The target is a LuxR family transcriptional regulator from Betaproteobacteria: MTAPLHLLIVDDHPVVRVGMAQLLRTQREGCEVSEADSLPAAQALLARRPDVALVVLDVHLPGLAPLQALQQLRAEWPLLPVLLMSADSDPLLAMRALDEGAAGWLPKSADVGVLFGALELVLAGGCYLPPFLLQRSAELPEEALTQRQAEVLAELVKGRSNKEIARELGMGEPTVKGHLVTIFRILRVRNRAEAALAGQARLASMRF

The starting binder is a nanobody of 112 residues: EVQLVESGGGLVQAGGSLRLSCVASGITFDFEIAAWYRQPPGNERDWVATINGSKLYYADSVKGRFTVSRDNAKNTLYLQMNSLEPEDTATYYCWDQLIRIWGQGTLVTVSS

Computed backbone of the complex, before any changes:
């Protein structure tokens, strides 16, 4: 039985947090939304609800250095995509967040269509980049792929669909999707086409 | 097709013990982030325990009595339940973050 989509919103500002949660619940059928007003509350919830598929995280939480919440969530929950939201457009901070494995950066001023587009992209294993970052060159990632991730990437480079990858490697489609989420972050790519291109170079440098 | 299959449930007297197992079928993968939930009769599904790497988390109602563990060589997640109480009566489900599928569960009945 497939679980419903479950999102977690972490923001200490109650009007923004409650408003976003209500918007997601009303606009996306079958979506469960949890709320946390602090990092400790988010961590406690994630321990109880590892079925959370994506975290929307305010960059600025009281008592924390910038990106500290991201760093702790990534260390403890490495398969969990974290989409950051911020009231400002600090390009250096946004670049650091992406380098540290955020699944994207979204202004709090973004309209509803942009919010849902970013969520769909991240859930599909992509990374959402705001326009002010699209002009920067990307470096090859330093994080190593596991053997299982390299096997999934090799099939993706062959142009196979998630269903075909699942069949070829003897795994379920949800498992393939989870691996692709991590692979996209490691390669710092936003979509499948970029992953295939980066993957060709990455796999050529690796032994199987 | 990928499935999680729970087993080891049954009828046990209060104070007794049971060991539940959860096996992933249809794929080869490691349990990395996984959890046990339970659904008491007529109630909603409650969280029981989570394993995330070397970190273990437990609901207050089961802490000290239940232990979650895994054996990735056997592709199996375990829940050791000791000092069972009638309030532990429920259908127990396992969950894995990568698979994201619920199984049919295994019924545990604790009689007084």
């Amino acid at each position: 039985m497939t679980a419903p989509l479950h999102l977690l919103i972490v923001d200490d500002h109650p009007v923004v947090r409650v408003g976003m949660a209500q918007l997601l619940r009303t606009q996306r059928e079958g979506c469960e939304v949890s709320e946390a007003d602090s990092l400790p509350a988010a961590q406690a919830l994630l321990a109880r609800r590892p079925d959370v598929a994506l975290v929307v995280l305010d960059v600025h939480l009281p008592g924390l250095a910038p990106l500290q919440a991201l760093q702790q969530l990534r260390a403890e929950w490495p398969l969990l995509p974290v989409l950051l939201m911020s009231a400002d457009s600090d390009p250096l901070l946004a670049m650091r967040a992406l380098d540290e494995g955020a699944a994207g950066w979204l202004p709090k001023s973004a309209d509803v269509g942009v919010l849902f587009g970013a969520l769909e992209l991240v859930l599909a294993g992509g990374c959402y980049l705001p326009p002010f970052l699209l002009q920067r060159s990307a470096e090859l990632p330093e994080e190593a792929l596991t053997q299982r991730q390299a096997e999934v990437l090799a099939e993706l480079v062959k142009g196979r669909s998630n269903k075909e990858i699942a069949r070829e490697l003897g795994m379920g489609e949800p498992t393939v999707k989870g691996h692709l989420v991590t692979i996209f972050r490691i390669l710092r790519v936003r979509n499948r086409a970029e992953a295939a291109l980066a993957g060709q170079a990455r796999l050529a440098s690796m032994r199987f | 097709e990928v499935q999680l299959v729970e087993s080891g449930g049954g009828l046990v007297q209060a104070g007794g013990s049971l060991r539940l197992s959860c096996v992933a079928s249809g794929i080869t993968f490691d349990f990395e982030i996984a959890a046990w939930y339970r659904q008491p009769p007529g109630n909603e599904r409650d969280w029981v325990a989570t394993i995330n790497g070397s970190k273990l988390y437990y609901a207050d109602s089961v802490k000290g009595r239940f232990t979650v563990s895994r054996d990735n060589a056997k592709n199996t997640l375990y829940l050791q339940m000791n000092s069972l109480e009638p309030e532990d009566t429920a259908t127990y489900y396992c969950w894995d973050q990568l698979i994201r599928i619920w199984g049919q569960g295994t019924l545990v009945t604790v009689s007084s």

The site comprises the target's N-terminus and two stretches where helix meets loop, A47 to A53 and A75 to L79. Binder residues Y37, W47, T50, N52, R100 and W102 hydrogen-bond to its backbone, while others cover target side chains such as P50, W77 and L79. Numbering is sequential along each chain, not by an antibody scheme.

All structures are computed, and each effect comes from comparing predicted interfaces rather than from measurement. Each variant is made from the reference, the best design so far, and judged against it.

In terms of predicted binding, Y57F is neither a gain nor a loss, and the starting design remains the reference. This CDR2 ring still lies against target A47 but gives up its hydrogen bond to target E76, so the hydroxyl appears dispensable.

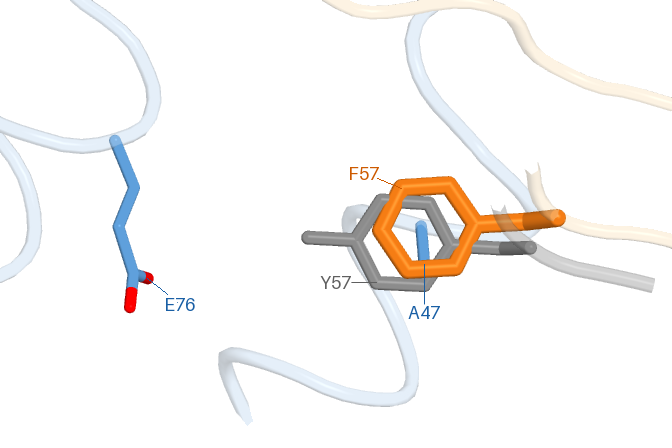
Y57F beside target A47 and E76, with the old side chain gray, the new one orange and target residues blue. These views use one predicted model apiece and draw its polar contacts as dashes; some don't hold up in repeat predictions, and the text doesn't count them.

If T50I were made, binding would be expected to suffer badly. In CDR2, T50 hydrogen-bonds to the backbone of target A47, and the variant cannot be placed reliably. Isoleucine probably fails by removing the hydroxyl, adding bulk, or both.

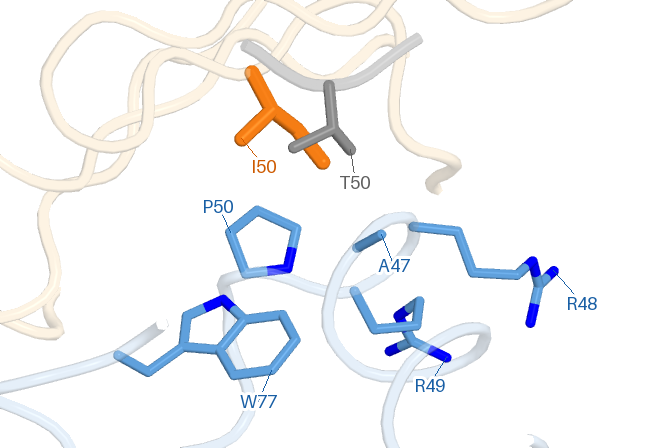
T50I with target A47 to P50 and W77.

Here F29N keeps predicted binding steady and is not adopted. Neither side chain makes a lasting target contact from this CDR1 position, which may explain the indifference.

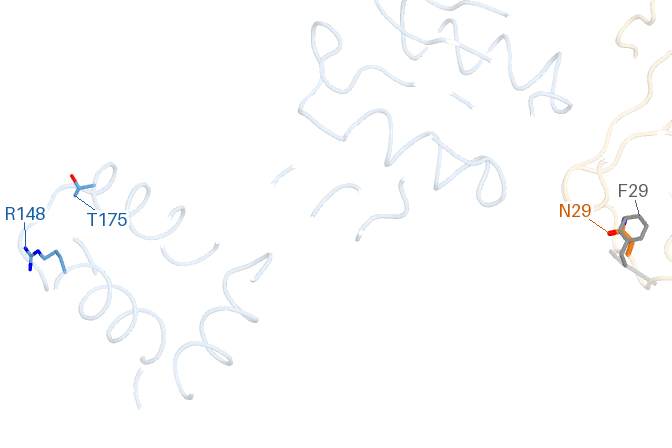
F29N with target R148 and T175.

Modelled binding, given Q97V+I99Y, drops. In the reference CDR3, Q97 rests on target L79, while I99 has no regular partner. The variant's placement is uncertain, and the loss cannot be assigned to either change.

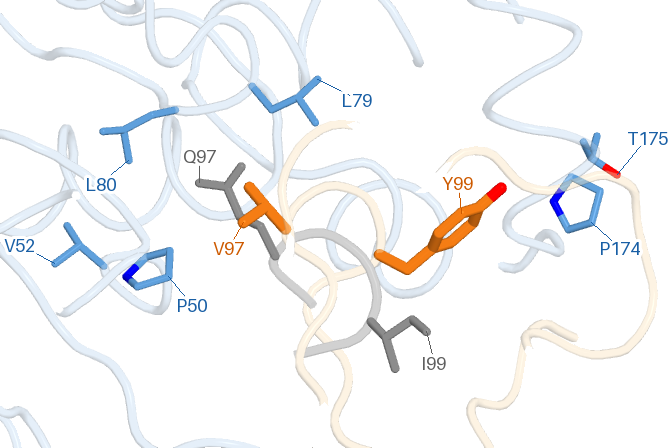
Q97V+I99Y with target P50, V52, L79, L80, P174 and T175.

The I27V+L98I variant is predicted to bind about as strongly as the reference, which stands. Position 27 in CDR1 makes no consistent contact in either form. Position 98 in CDR3 keeps touching target L79 although the binder shifts, suggesting that this hydrophobic contact accepts either isomer.

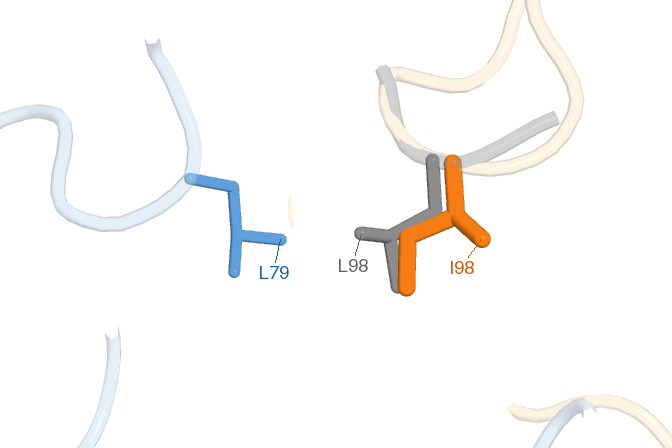
L98I beside target L79, with the old binder laid onto the new pose.

For predicted binding, Q97I is a long step backward. The glutamine that lay against target L79 becomes a β-branched hydrocarbon, and no dependable binding mode emerges. Together with the earlier valine variant, this suggests that position 97 is ill suited to branched nonpolar side chains.

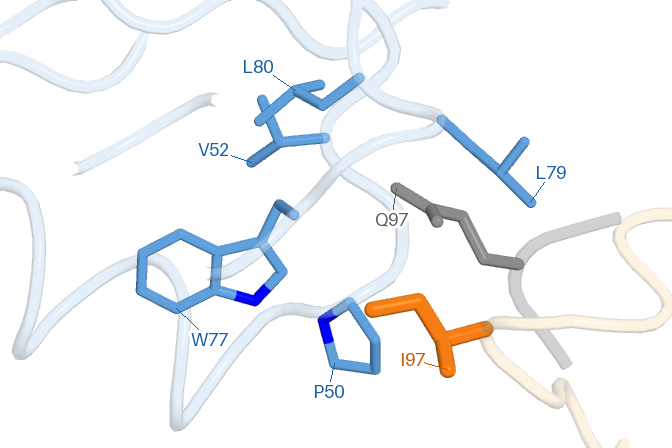
Q97I with target P50, V52, W77, L79 and L80.

If Q97S+I101M were made, binding would be expected to improve, and this variant becomes the reference. S97 trades the contact with target L79 for a hydrogen bond to the backbone of target P50. M101, also in CDR3, only grazes target M1, as isoleucine did. A small hydroxyl satisfying a backbone carbonyl is a plausible benefit, but this comparison does not separate the two changes.

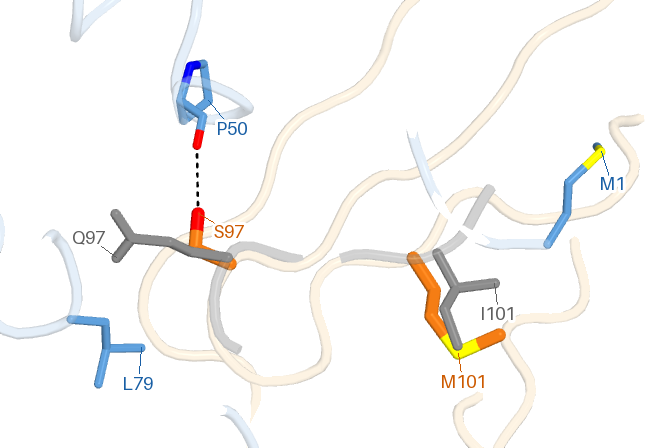
Q97S+I101M with target M1, P50 and L79, the old binder laid onto the new pose.

Here N52A sharply lowers predicted binding. In CDR2, N52 hydrogen-bonds to the backbone of target E76 and leans on target W77. Alanine lacks the amide and offers less surface, which probably explains why the variant finds no convincing fit.

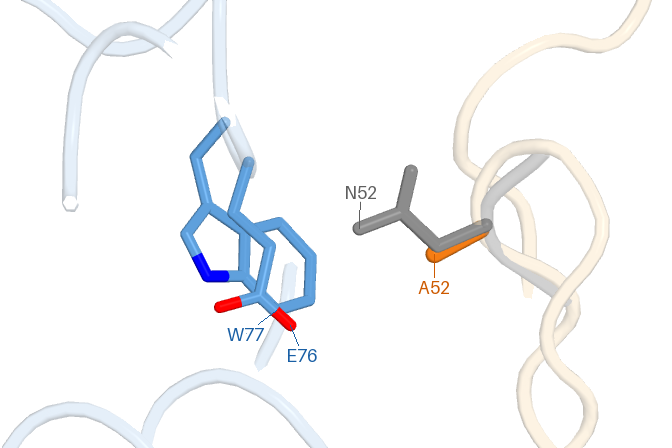
N52A with target E76 and W77, the variant laid onto the earlier design's pose.

Computed binding, given Y57L+I99L, falls steeply. Y57 had touched target A47 and bonded to target E76, whereas I99 had no stable contact, and the variant's position is unresolved. Since phenylalanine is tolerated at 57, loss of the flat ring is a reasonable suspect, though I99L may contribute.

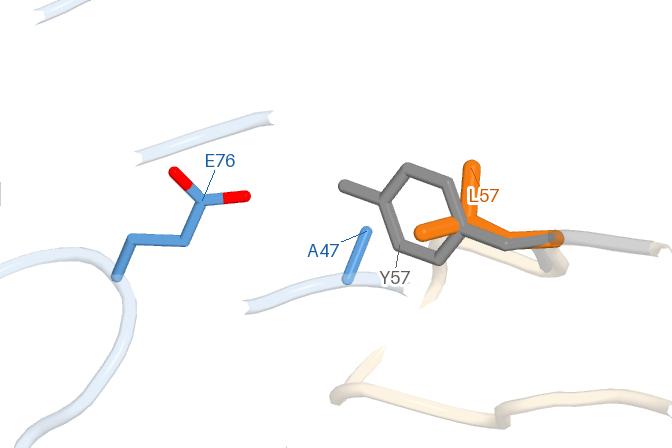
Y57L with target A47 and E76, the variant laid onto the earlier design's pose.

It seems from the prediction that R100F binds about as strongly as the reference, so arginine stays. In CDR3, R100 hydrogen-bonds to the backbone of target D51 and V52 and touches A53. Phenylalanine instead lies against all three and target N191. Binder L98 gains a backbone bond to target R192, while S97 loses its bond to target P50, so gains and losses may cancel.

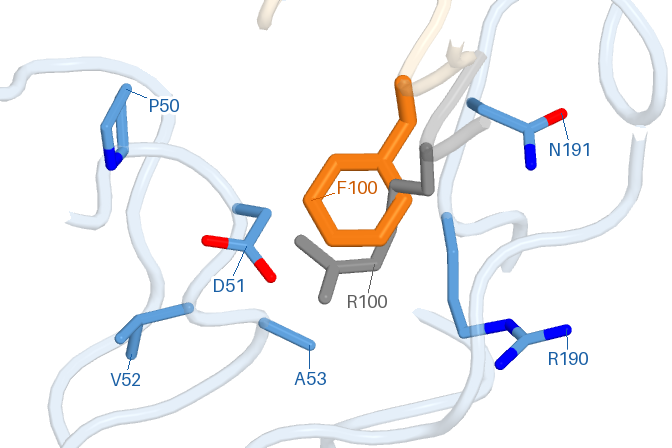
R100F with target P50 to A53, R190 and N191.

In terms of modelled binding, T28V+R100P is a major setback. In the reference, the backbone of T28 in CDR1 bonds to target R192, and R100 holds target D51 to A53. The variant has no trustworthy placement. Proline removes hydrogen-bond donors and constrains the loop, a likely cost, but its effect is not isolated from that of T28V.

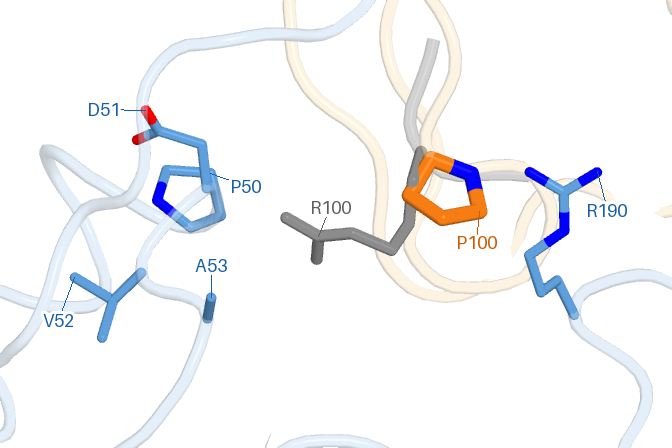
R100P with target P50 to A53 and R190.

If R100H were made, predicted binding would be compromised. Histidine touches target D51 and A53 without arginine's hydrogen bonds. Binder W95 also loses target A3, and S97 its bond to target P50. Unlike phenylalanine, histidine seems to recover too little contact in exchange.

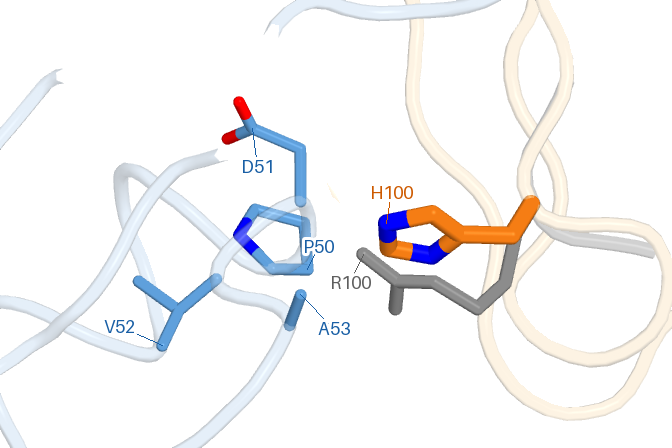
R100H with target P50 to A53.

Here I33V raises predicted binding and is carried forward. The shorter CDR1 side chain still meets target W77, while the binder shifts and its Y37 loses a hydrogen bond to target D51. These contacts do not explain the gain.

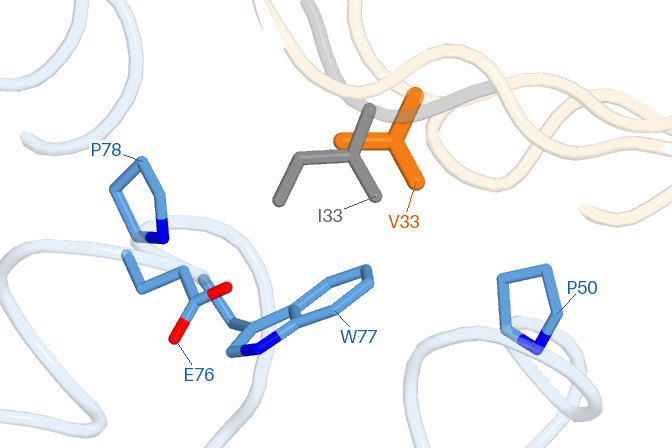
I33V with target P50, E76, W77 and P78.

Modelled binding, given W95L, rises greatly, making this variant the reference. Tryptophan at this CDR3 position covered target A3 and D51, and leucine keeps only D51. As the binder resettles, R100 exchanges its bond to target D51 and contact with A53 for a backbone-to-backbone bond with target A3. Y57 also reaches target W77, and L98 target P174. Removing bulk plausibly lets the surrounding residues seat better.

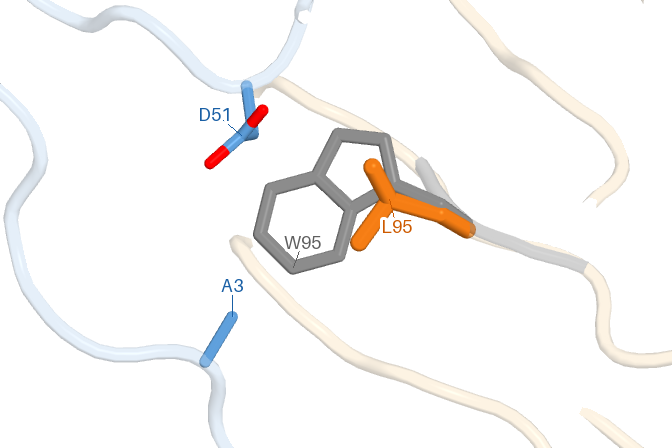
W95L with target A3 and D51, the old binder laid onto the new pose.

The M101I variant, a reversion, is predicted to bind far less strongly than the reference. Either residue merely brushes target M1 to A3, so the differences lie elsewhere. R100 gains contact with target D51 and A53, but N52 and Y57 leave target W77, and S97 loses its bond to target P50. Methionine thus matters in this background, perhaps because an unbranched side chain lets CDR3 settle favorably.

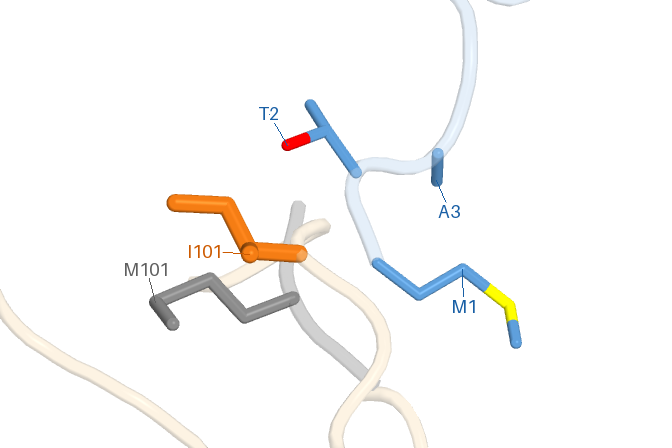
M101I with target M1, T2 and A3.

In terms of predicted binding, F29S is an improvement and is kept. Phenylalanine at this CDR1 position skimmed target G172, and serine has no persistent contact. Binder K55 now rests on target E76 and M101 on target M1, while L98 leaves target P174. The benefit appears indirect, and since asparagine was neutral here in the starting design, polarity alone is not an evident explanation.

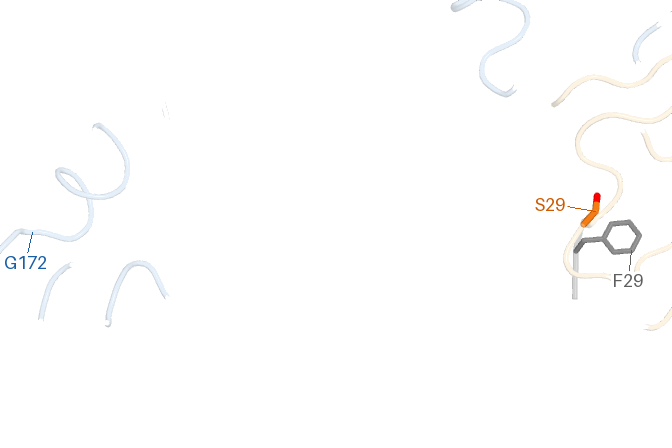
F29S with target G172.

The best design carries F29S+I33V+W95L+Q97S+I101M and is predicted to bind far better than the start, through a confidently modelled interface: EVQLVESGGGLVQAGGSLRLSCVASGITSDFEVAAWYRQPPGNERDWVATINGSKLYYADSVKGRFTVSRDNAKNTLYLQMNSLEPEDTATYYCLDSLIRMWGQGTLVTVSS

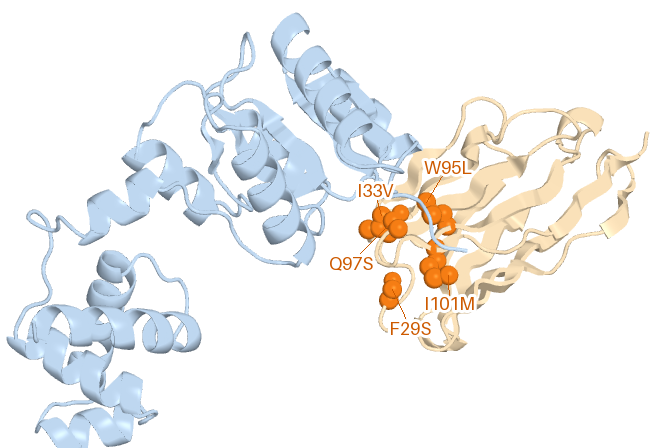
The final complex, with the target pale blue, the binder pale orange and side chains that differ from the start as orange spheres.

The predictions favor a binder that meets this target's exposed backbone with compact polar side chains: T50 for target A47, N52 for target E76 and S97 for target P50. Binder Y37 adds a bond to the backbone of target R48, and the main chain at R100 and W102 pairs with the target's N-terminus. Around these bonds, the favored packing uses W47 and an aromatic ring at 57 against target A47, and leucine or isoleucine at 98 against target L79.

Elsewhere in the binder, the models prefer leucine to tryptophan at 95, valine to isoleucine at 33, serine to phenylalanine at 29 and methionine to isoleucine at 101. Position 100 accepts arginine or phenylalanine, but fares worse with histidine and possibly proline. Above all, the predictions argue against replacing the polar residues at 50, 52 and 97 with hydrocarbon side chains, which leave the target's backbone without those hydrogen-bond partners.